Mutating a nanobody against a Prunus RING-type E3 ubiquitin transferase

The target, a RING-type E3 ubiquitin transferase from Prunus: MEACIKIEVIVDDVAEDDEVQPAFVPASKSAIEKLERVRVETAGVCCSVCIAEIAVGSEGRGLPCSHIYHEACIVEWLEKSHFCPLCRFSLPA

The starting nanobody, numbered sequentially along its chain: QVQLQESGGGLVQAGGSLRLSCAASGHALDPYIIGWFRQAPGKEREFVGAISWLVGSASYADSVKDRFTISRDNAKNTVYLEMNNLKPEDTAVYYCAAGGIDRLLLNRPEGYRYWGQGTQVTVSS

This is the structural model for those sequences.
């Protein structure tokens, strides 16, 4: 199950900003409850919250920006930050 | 800002074990990935492994898989790198780094914003 680190190596780009912004504001409970359920049908889909693959045939949660995560991982993340971990798409806070 | 300080380096015989610590101070680590890197003389900084602070899961470079373990202690705000069955080629300065909002660079130094000063590990044969 190494794929997630290697796949991320192959993809490029550096966004220069910052990530780092300290003011973490949670997503609203409604936004978290409304996350789309997504069945992962393709190998190699990775949850960047835990750095691990989402098993083929299992169900993840998708954000409106289309990034997919394990349910427990993204719920825990969004309870601290209302931004997508990968692209910083902003959910309702 | 996050400040990182590695400790626990030293001289150890091949086959031995060593545990490094990475103590963090400053802001909370919850949104960060904490990575370990190492740099041998004359070489580029090499990825060793990383842990997701939020959920505690870790991933490793193939060269150290099965010998190294990364863990965290939330109460002490500290990440550990346990190194077992050490080999002379593990000799390097080991750095911890915090970053990870940009997950696409987890195995590259460019994915990490904050760095410790490093701790030397020397494995004698």
């Amino acid at each position: 199950m190494e794929a997630c680190i290697k796949i991320e190596v192959i993809v490029d780009d550096v966004a220069e900003d910052d990530e780092v912004q300290p003011a973490f504001v949670p997503a609203s409970k409604s936004a978290i409850e409304k996350l789309e359920r997504v069945r992962v049908e393709t190998a190699g889909v990775c949850c960047s919250v835990c750095i691990a693959e989402i098993a083929v045939g299992s169900e993840g949660r998708g954000l409106p920006c289309s990034h997919i995560y394990h349910e427990a991982c993204i719920v825990e993340w969004l309870e601290k930050s209302h931004f997508c971990p990968l692209c910083r798409f902003s959910l309702p806070a | 800002q996050v400040q990182l300080q590695e400790s626990g380096g030293g001289l150890v015989q091949a086959g031995g074990s060593l545990r490094l610590s990475c103590a963090a101070s400053g802001h909370a680590l919850d949104p960060y990935i904490i990575g370990w890197f190492r740099q041998a003389p004359g070489k580029e900084r090499e990825f060793v492994g990383a842990i997701s602070w939020l959920v505690g899961s870790a991933s490793y470079a193939d060269s150290v898989k099965d010998r190294f373990t990364i863990s965290r202690d939330n109460a002490k705000n500290t990440v550990y790198l346990e190194m077992n069955n050490l080999k002379p080629e593990d000799t390097a300065v080991y750095y911890c780094a915090a970053g990870g909002i940009d997950r696409l660079l987890l195995n590259r130094p460019e994915g990490y914003r904050y760095w410790g000063q490093g701790t030397q590990v020397t494995v004698s044969s």

Every structure and every effect on binding here is a computational prediction, not a measurement.

How would binding shift if the nanobody took on Gly100 to Tyr in CDR3? It is predicted to strengthen. The starting design has no reliably modelled position on the target, whereas this candidate settles with Tyr100 against the target's Gln21. The ring may help by adding surface or by restricting a flexible loop. This candidate becomes the incumbent, the best design so far.

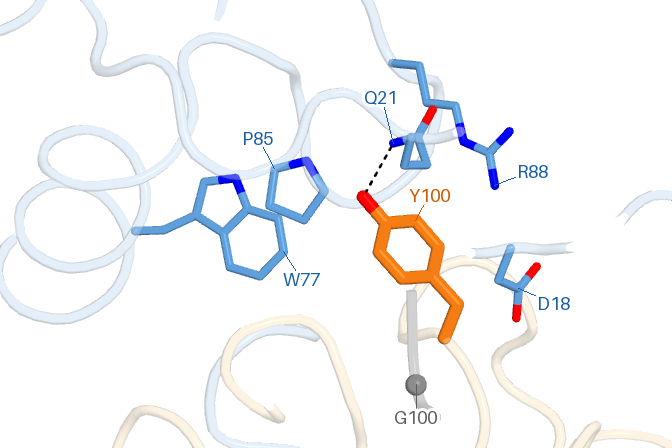
Gly100 to Tyr near the target's Gln21, Trp77 and Pro85, with old side chains gray, new ones orange and target residues blue. These views use one predicted model apiece and draw its polar contacts as dashes; only those that persist from model to model count as bonds in the text.

Assume Leu106 to Val is introduced in CDR3. Is binding predicted to drop? Yes, sharply. Leu106 rests against the target's Ile5 and Ile51, and with valine the nanobody has no dependable placement. Shorter reach may matter in this version of the loop, though the contacts cannot establish that. The incumbent stays.

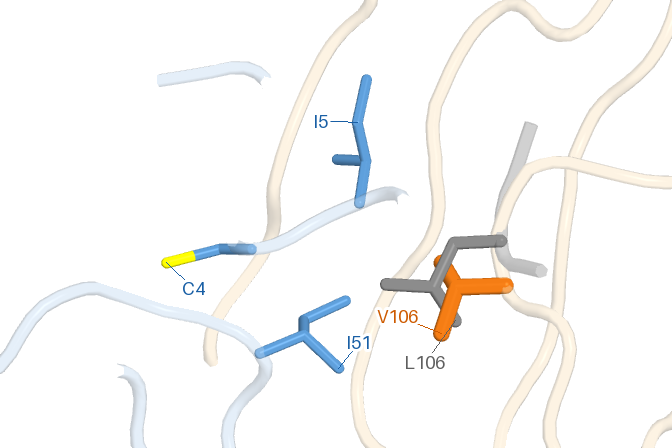
Leu106 to Val beside the target's Ile5 and Ile51.

Does Ser52 to Phe, in CDR2, damage predicted binding? It does, severely, and is discarded. Ser52 hydrogen-bonds to the backbone of the target's Val49 and touches Cys50, while the candidate finds no convincing fit. Phenylalanine lacks the hydroxyl and is probably too bulky so close to the target's backbone.

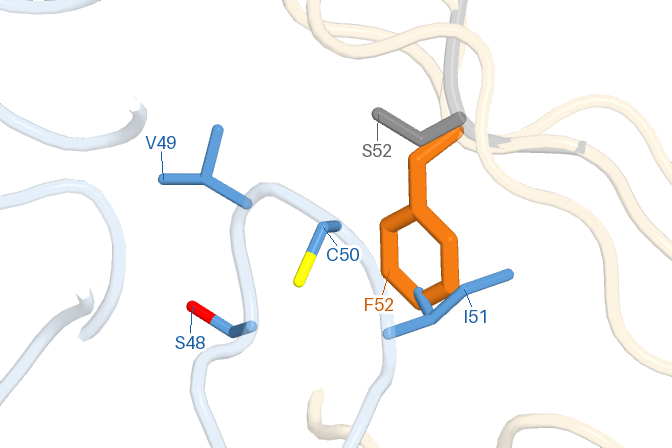
Ser52 to Phe, laid onto the earlier design's pose, by the target's Val49 and Cys50.

How would binding change with Asp30 to Leu in CDR1, Ser57 to Asp in CDR2 and Tyr114 to Ile in CDR3? It would likely weaken greatly, so none is kept. In the incumbent, Asp30 forms a salt bridge with the target's Lys80, Ser57 hydrogen-bonds to the backbone of Cys50, and Tyr114 grazes Asp18 and Glu19. The candidate's placement is uncertain, and no single mutation can be blamed.

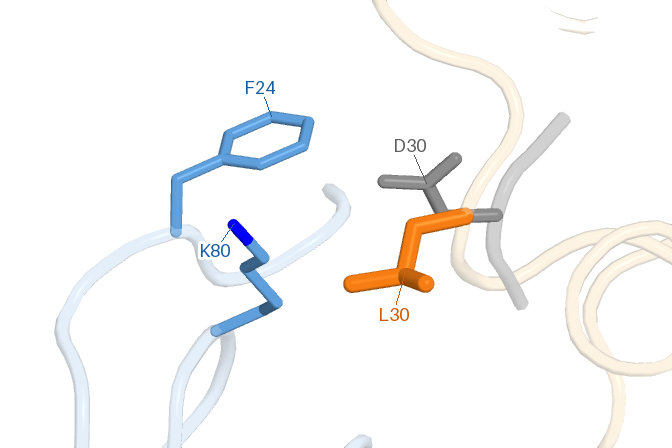
Asp30 to Leu near the target's Phe24 and Lys80.

Suppose Ser52 to Gly is made. Is binding expected to fall? Yes, steeply, and serine stays. Glycine cannot make the side-chain hydrogen bond to the target's Val49, and no trustworthy complex emerges. Since both a larger and a smaller residue fare badly, the small hydroxyl-bearing side chain itself seems to matter.

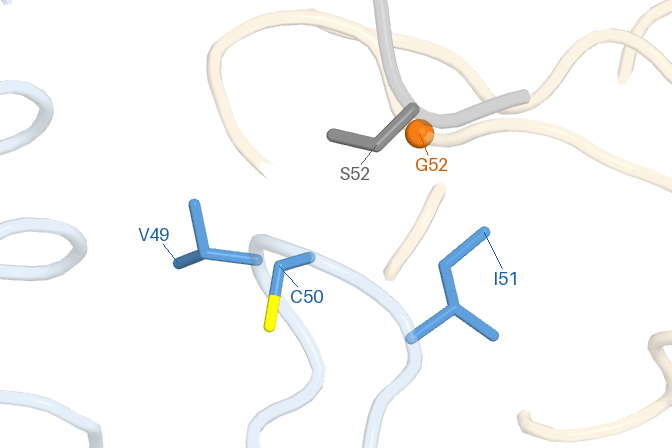
Ser52 to Gly by the target's Val49, Cys50 and Ile51.

Does Leu54 to Glu, in CDR2, harm modelled binding? It does, badly, and is dropped. Leu54 lies against Glu76, Trp77 and Lys80 on a target helix, but the candidate has no clear docking position. Glutamate probably suits the tryptophan's nonpolar face poorly and may be repelled by Glu76, despite the nearby lysine.

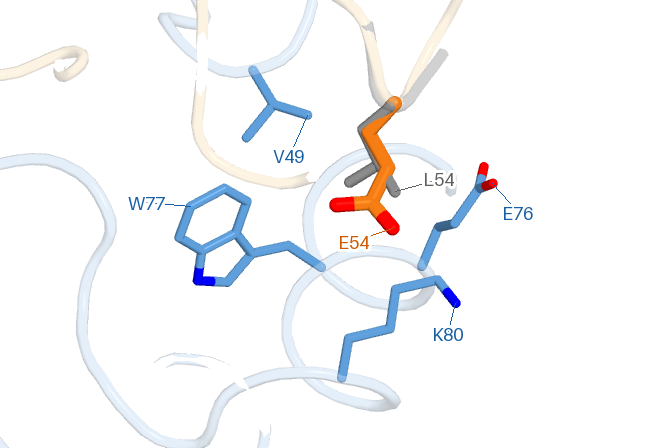
Leu54 to Glu, laid onto the earlier design's pose, by the target's Glu76, Trp77 and Lys80.

How would binding respond to Ala58 to Val in CDR2 with Leu105 to Ser in CDR3? It would likely weaken, and the incumbent stands. Ala58 only brushes the target's Ile51, while Leu105 leans on Glu8. The modelled fit becomes unreliable, perhaps from crowding at position 58, lost packing at 105, or both.

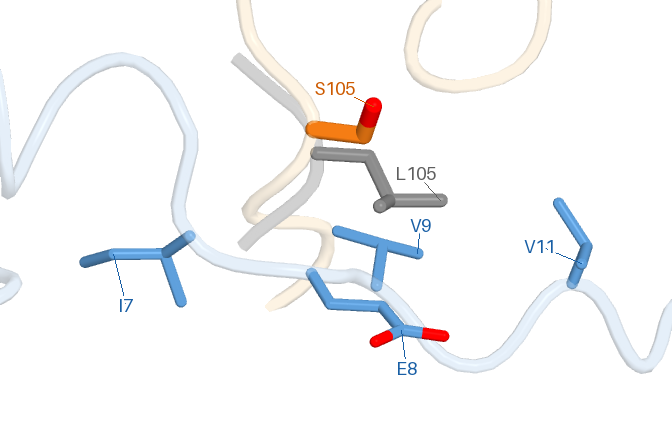
Leu105 to Ser near the target's Ile7, Glu8 and Val9.

Assume Pro31 to Glu in CDR1 and Ser57 to Arg are introduced together. Is binding predicted to drop? Yes, by a wide margin, so both are discarded. Pro31 sits against the target's Phe24 and Trp77, and Ser57 bonds to the Cys50 backbone. The candidate cannot be placed with confidence. A charge against aromatic rings and a long side chain in a snug site are both plausible causes.

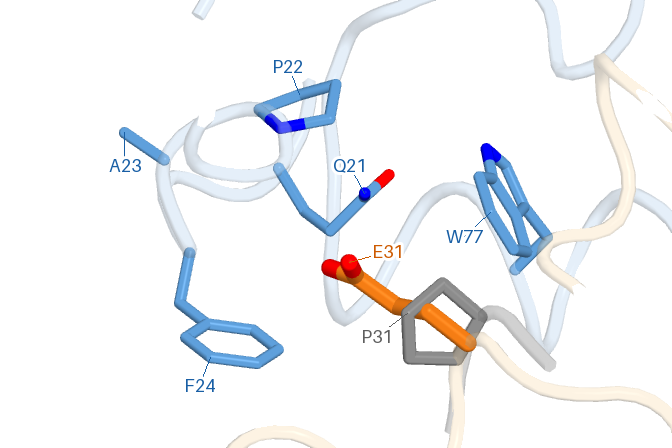
Pro31 to Glu near the target's Phe24 and Trp77.

Does Asp30 to Trp damage predicted binding? It doesn't; binding improves. Aspartate reaches only the target's Lys80, whereas tryptophan spreads across Phe24, Trp77, Lys80 and Ser81. That broad contact apparently outweighs losing both the salt bridge and the packing of the nanobody's Tyr100 on Gln21. Trp30 joins the incumbent.

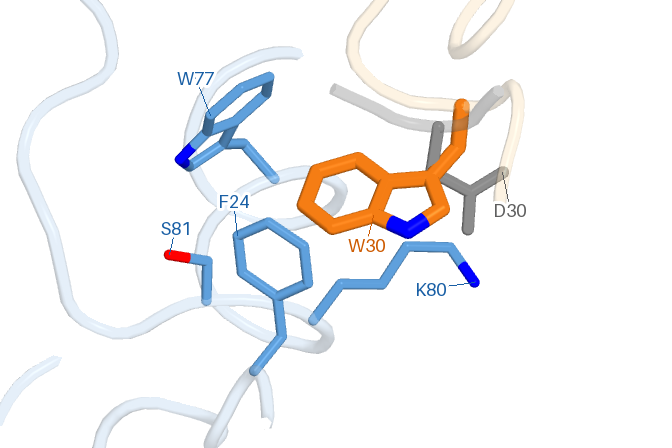
Asp30 to Trp by the target's Phe24, Trp77, Lys80 and Ser81.

How would binding shift with Trp30 to Val and, in CDR3, Asp102 to Leu? It would likely weaken greatly, and neither is kept. Val30 retains only the target's Lys80. Leu102 touches Pro85, Leu86 and Arg88 but gives up aspartate's salt bridge to Arg88. Elsewhere, the nanobody's Arg108 pairs with the target's Glu8, and its Ile101 leaves Val49. Losing the tryptophan's coverage is a likely cause, though it is not isolated.

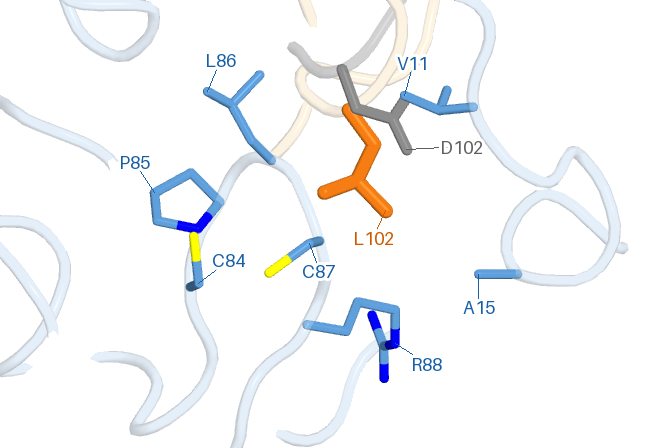
Asp102 to Leu near the target's Pro85, Leu86 and Arg88.

Suppose Leu54 to Pro and Tyr100 to Phe are combined. Is binding expected to fall? Yes, heavily, and the incumbent holds. Leu54 covers the target's helix around Trp77, while Tyr100 now just skims Asp17. The candidate has no dependable placement. Proline, which shortens the side chain and constrains the backbone, is the likelier cause, but the lost tyrosine hydroxyl could contribute.

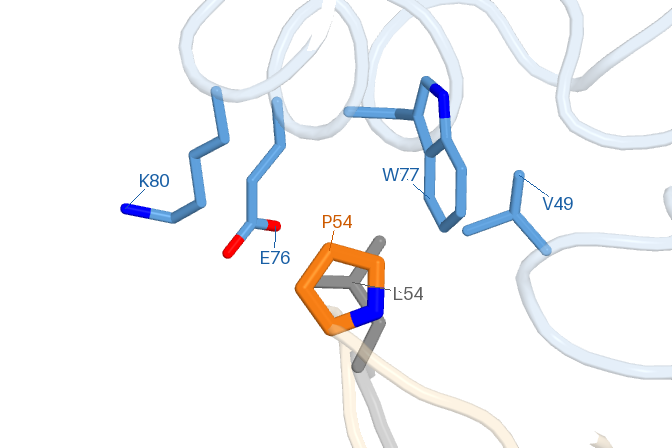
Leu54 to Pro by the target's Glu76, Trp77 and Lys80.

Do Asp102 to Gly and Arg113 to Lys, both in CDR3, hurt modelled binding? They don't; it improves, and both are carried forward. Gly102 loses the salt bridge to the target's Arg88 and only grazes Ser48, Pro85 and Leu86. Lys113 keeps arginine's salt bridge to Asp18 but not the one to Glu16. The nanobody's Val55 gains the target's Glu76, while its Pro31 leaves Trp77 and its Ile101 leaves Ser48. These contacts do not readily explain the gain.

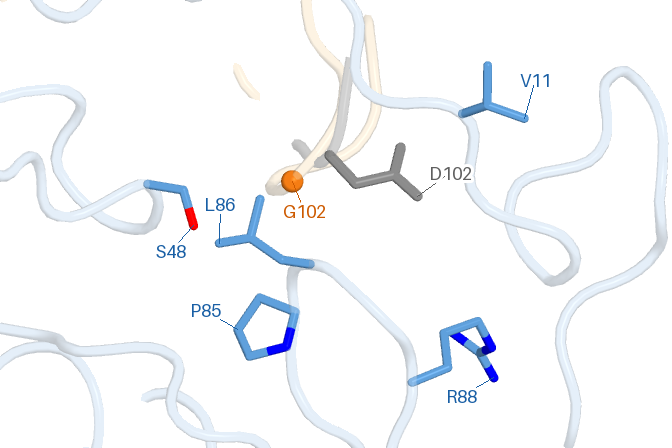
Asp102 to Gly near the target's Ser48, Pro85, Leu86 and Arg88.

How would binding change with Leu105 to Arg, Leu106 to Val and Tyr114 to Glu? It would probably strengthen, making this candidate the incumbent. Leu105 has a backbone hydrogen bond to the target's Ile7. Arg105 instead bonds to the Lys6 backbone, lies along Lys6, Ile7 and Glu8, and forms a salt bridge with Glu8. Val106 keeps leucine's backbone bond and packing with Ile5 and adds Ile51. Position 114 makes no lasting contact either way.

The nanobody's Pro31 also regains the target's Trp77, and its Arg103 bonds to the Leu86 backbone, though close to the like-charged Arg88. Arg105 is an appealing explanation, but the credit belongs to the set. Val106 fares badly alone in an earlier design, so its effect seems to depend on context.

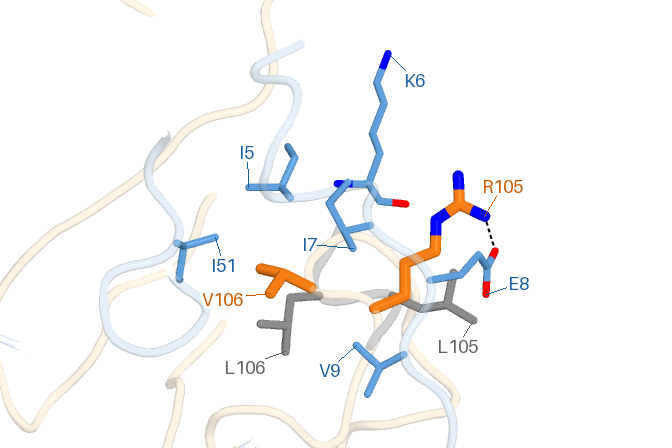
Leu105 to Arg and Leu106 to Val by the target's Ile5, Lys6, Ile7, Glu8 and Ile51.

Assume Ile101 to Phe is introduced in CDR3. Is binding predicted to drop? Yes, sharply, so isoleucine stays. Phenylalanine keeps the target's Val49 and Trp77 and adds Pro85, and the nanobody's Ser52 gains Ile51. However, its Val55 loses the target's Glu76 and its Arg103 loses the bond to Leu86. The larger ring may push neighboring contacts out of place.

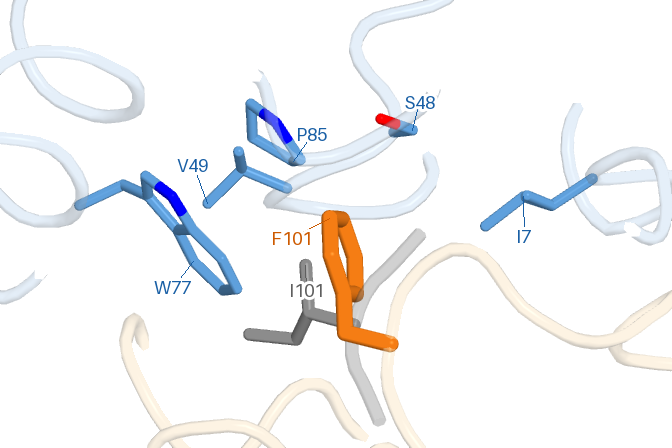
Ile101 to Phe among the target's Val49, Trp77 and Pro85.

Does Ile33 to Ser, in CDR1, damage predicted binding? It does, severely, and is rejected. Ile33 nestles against the target's Ile51, which serine scarcely reaches, and the nanobody's Val55 again loses Glu76. A small polar residue probably leaves this hydrophobic spot poorly covered.

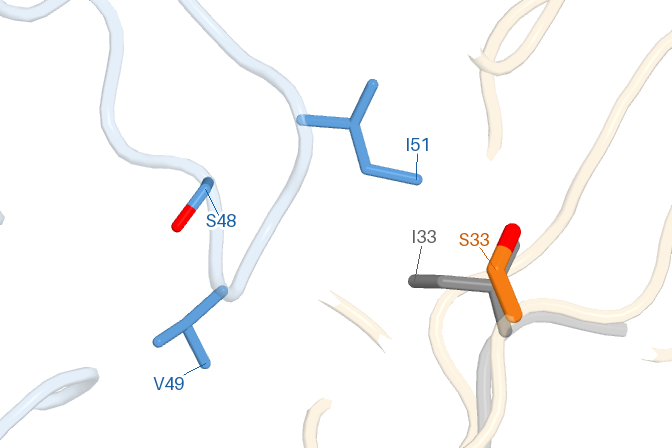
Ile33 to Ser near the target's Val49 and Ile51.

How would binding shift with Val55 to Ile and Ser57 to Asn, both in CDR2? It would probably stay about level, so the incumbent remains. Ile55 touches the same target residues as valine: Val49, Cys50, Cys73 and Glu76. Asn57 keeps the hydrogen bond to the Cys50 backbone but not the packing there, which the nanobody's Ser52 picks up. Similar chemistry seems to preserve the interface.

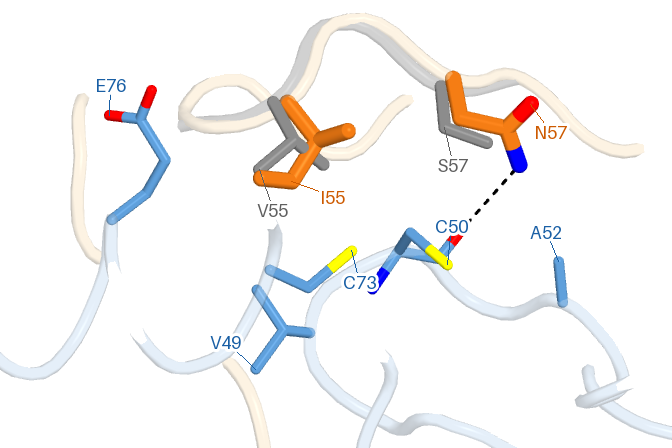
Val55 to Ile and Ser57 to Asn by the target's Val49, Cys50, Cys73 and Glu76.

The best design overall carries Trp30, Tyr100, Gly102, Arg105, Val106, Lys113 and Glu114. It has a confidently modelled interface and is predicted to bind far better than the start.

Its sequence: QVQLQESGGGLVQAGGSLRLSCAASGHALWPYIIGWFRQAPGKEREFVGAISWLVGSASYADSVKDRFTISRDNAKNTVYLEMNNLKPEDTAVYYCAAGYIGRLRVNRPEGYKEWGQGTQVTVSS

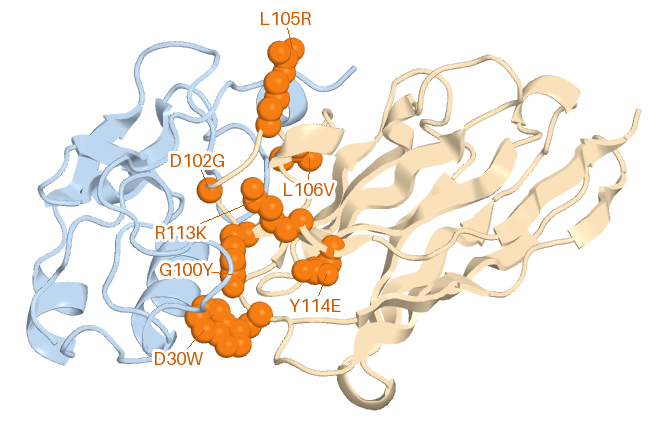
The final complex, with the target pale blue, the nanobody pale orange and side chains that differ from the start as orange spheres.

The predictions favor nonpolar cover around the target's Trp77: a broad aromatic at nanobody position 30, proline at 31, leucine at 54 and isoleucine at 101. Along the target's Val49 to Ile51, they favor aliphatic side chains at nanobody positions 33 and 55, and small, neutral hydrogen-bonding ones at 52, 57 and 59, with asparagine apparently tolerated at 57. At the target's Ile5 to Glu8, the favored design pairs backbones through its residues 106 and 107 and offers Arg105 to Glu8, while its Tyr100 meets Gln21.

The predictions disfavor enlarging or removing the nanobody's Ser52 side chain, putting an acid at 54, making 33 small and polar, or forcing a ring into 101. Salt bridges from positions 30 and 102 appear dispensable, and an added contact is no guarantee of stronger predicted binding.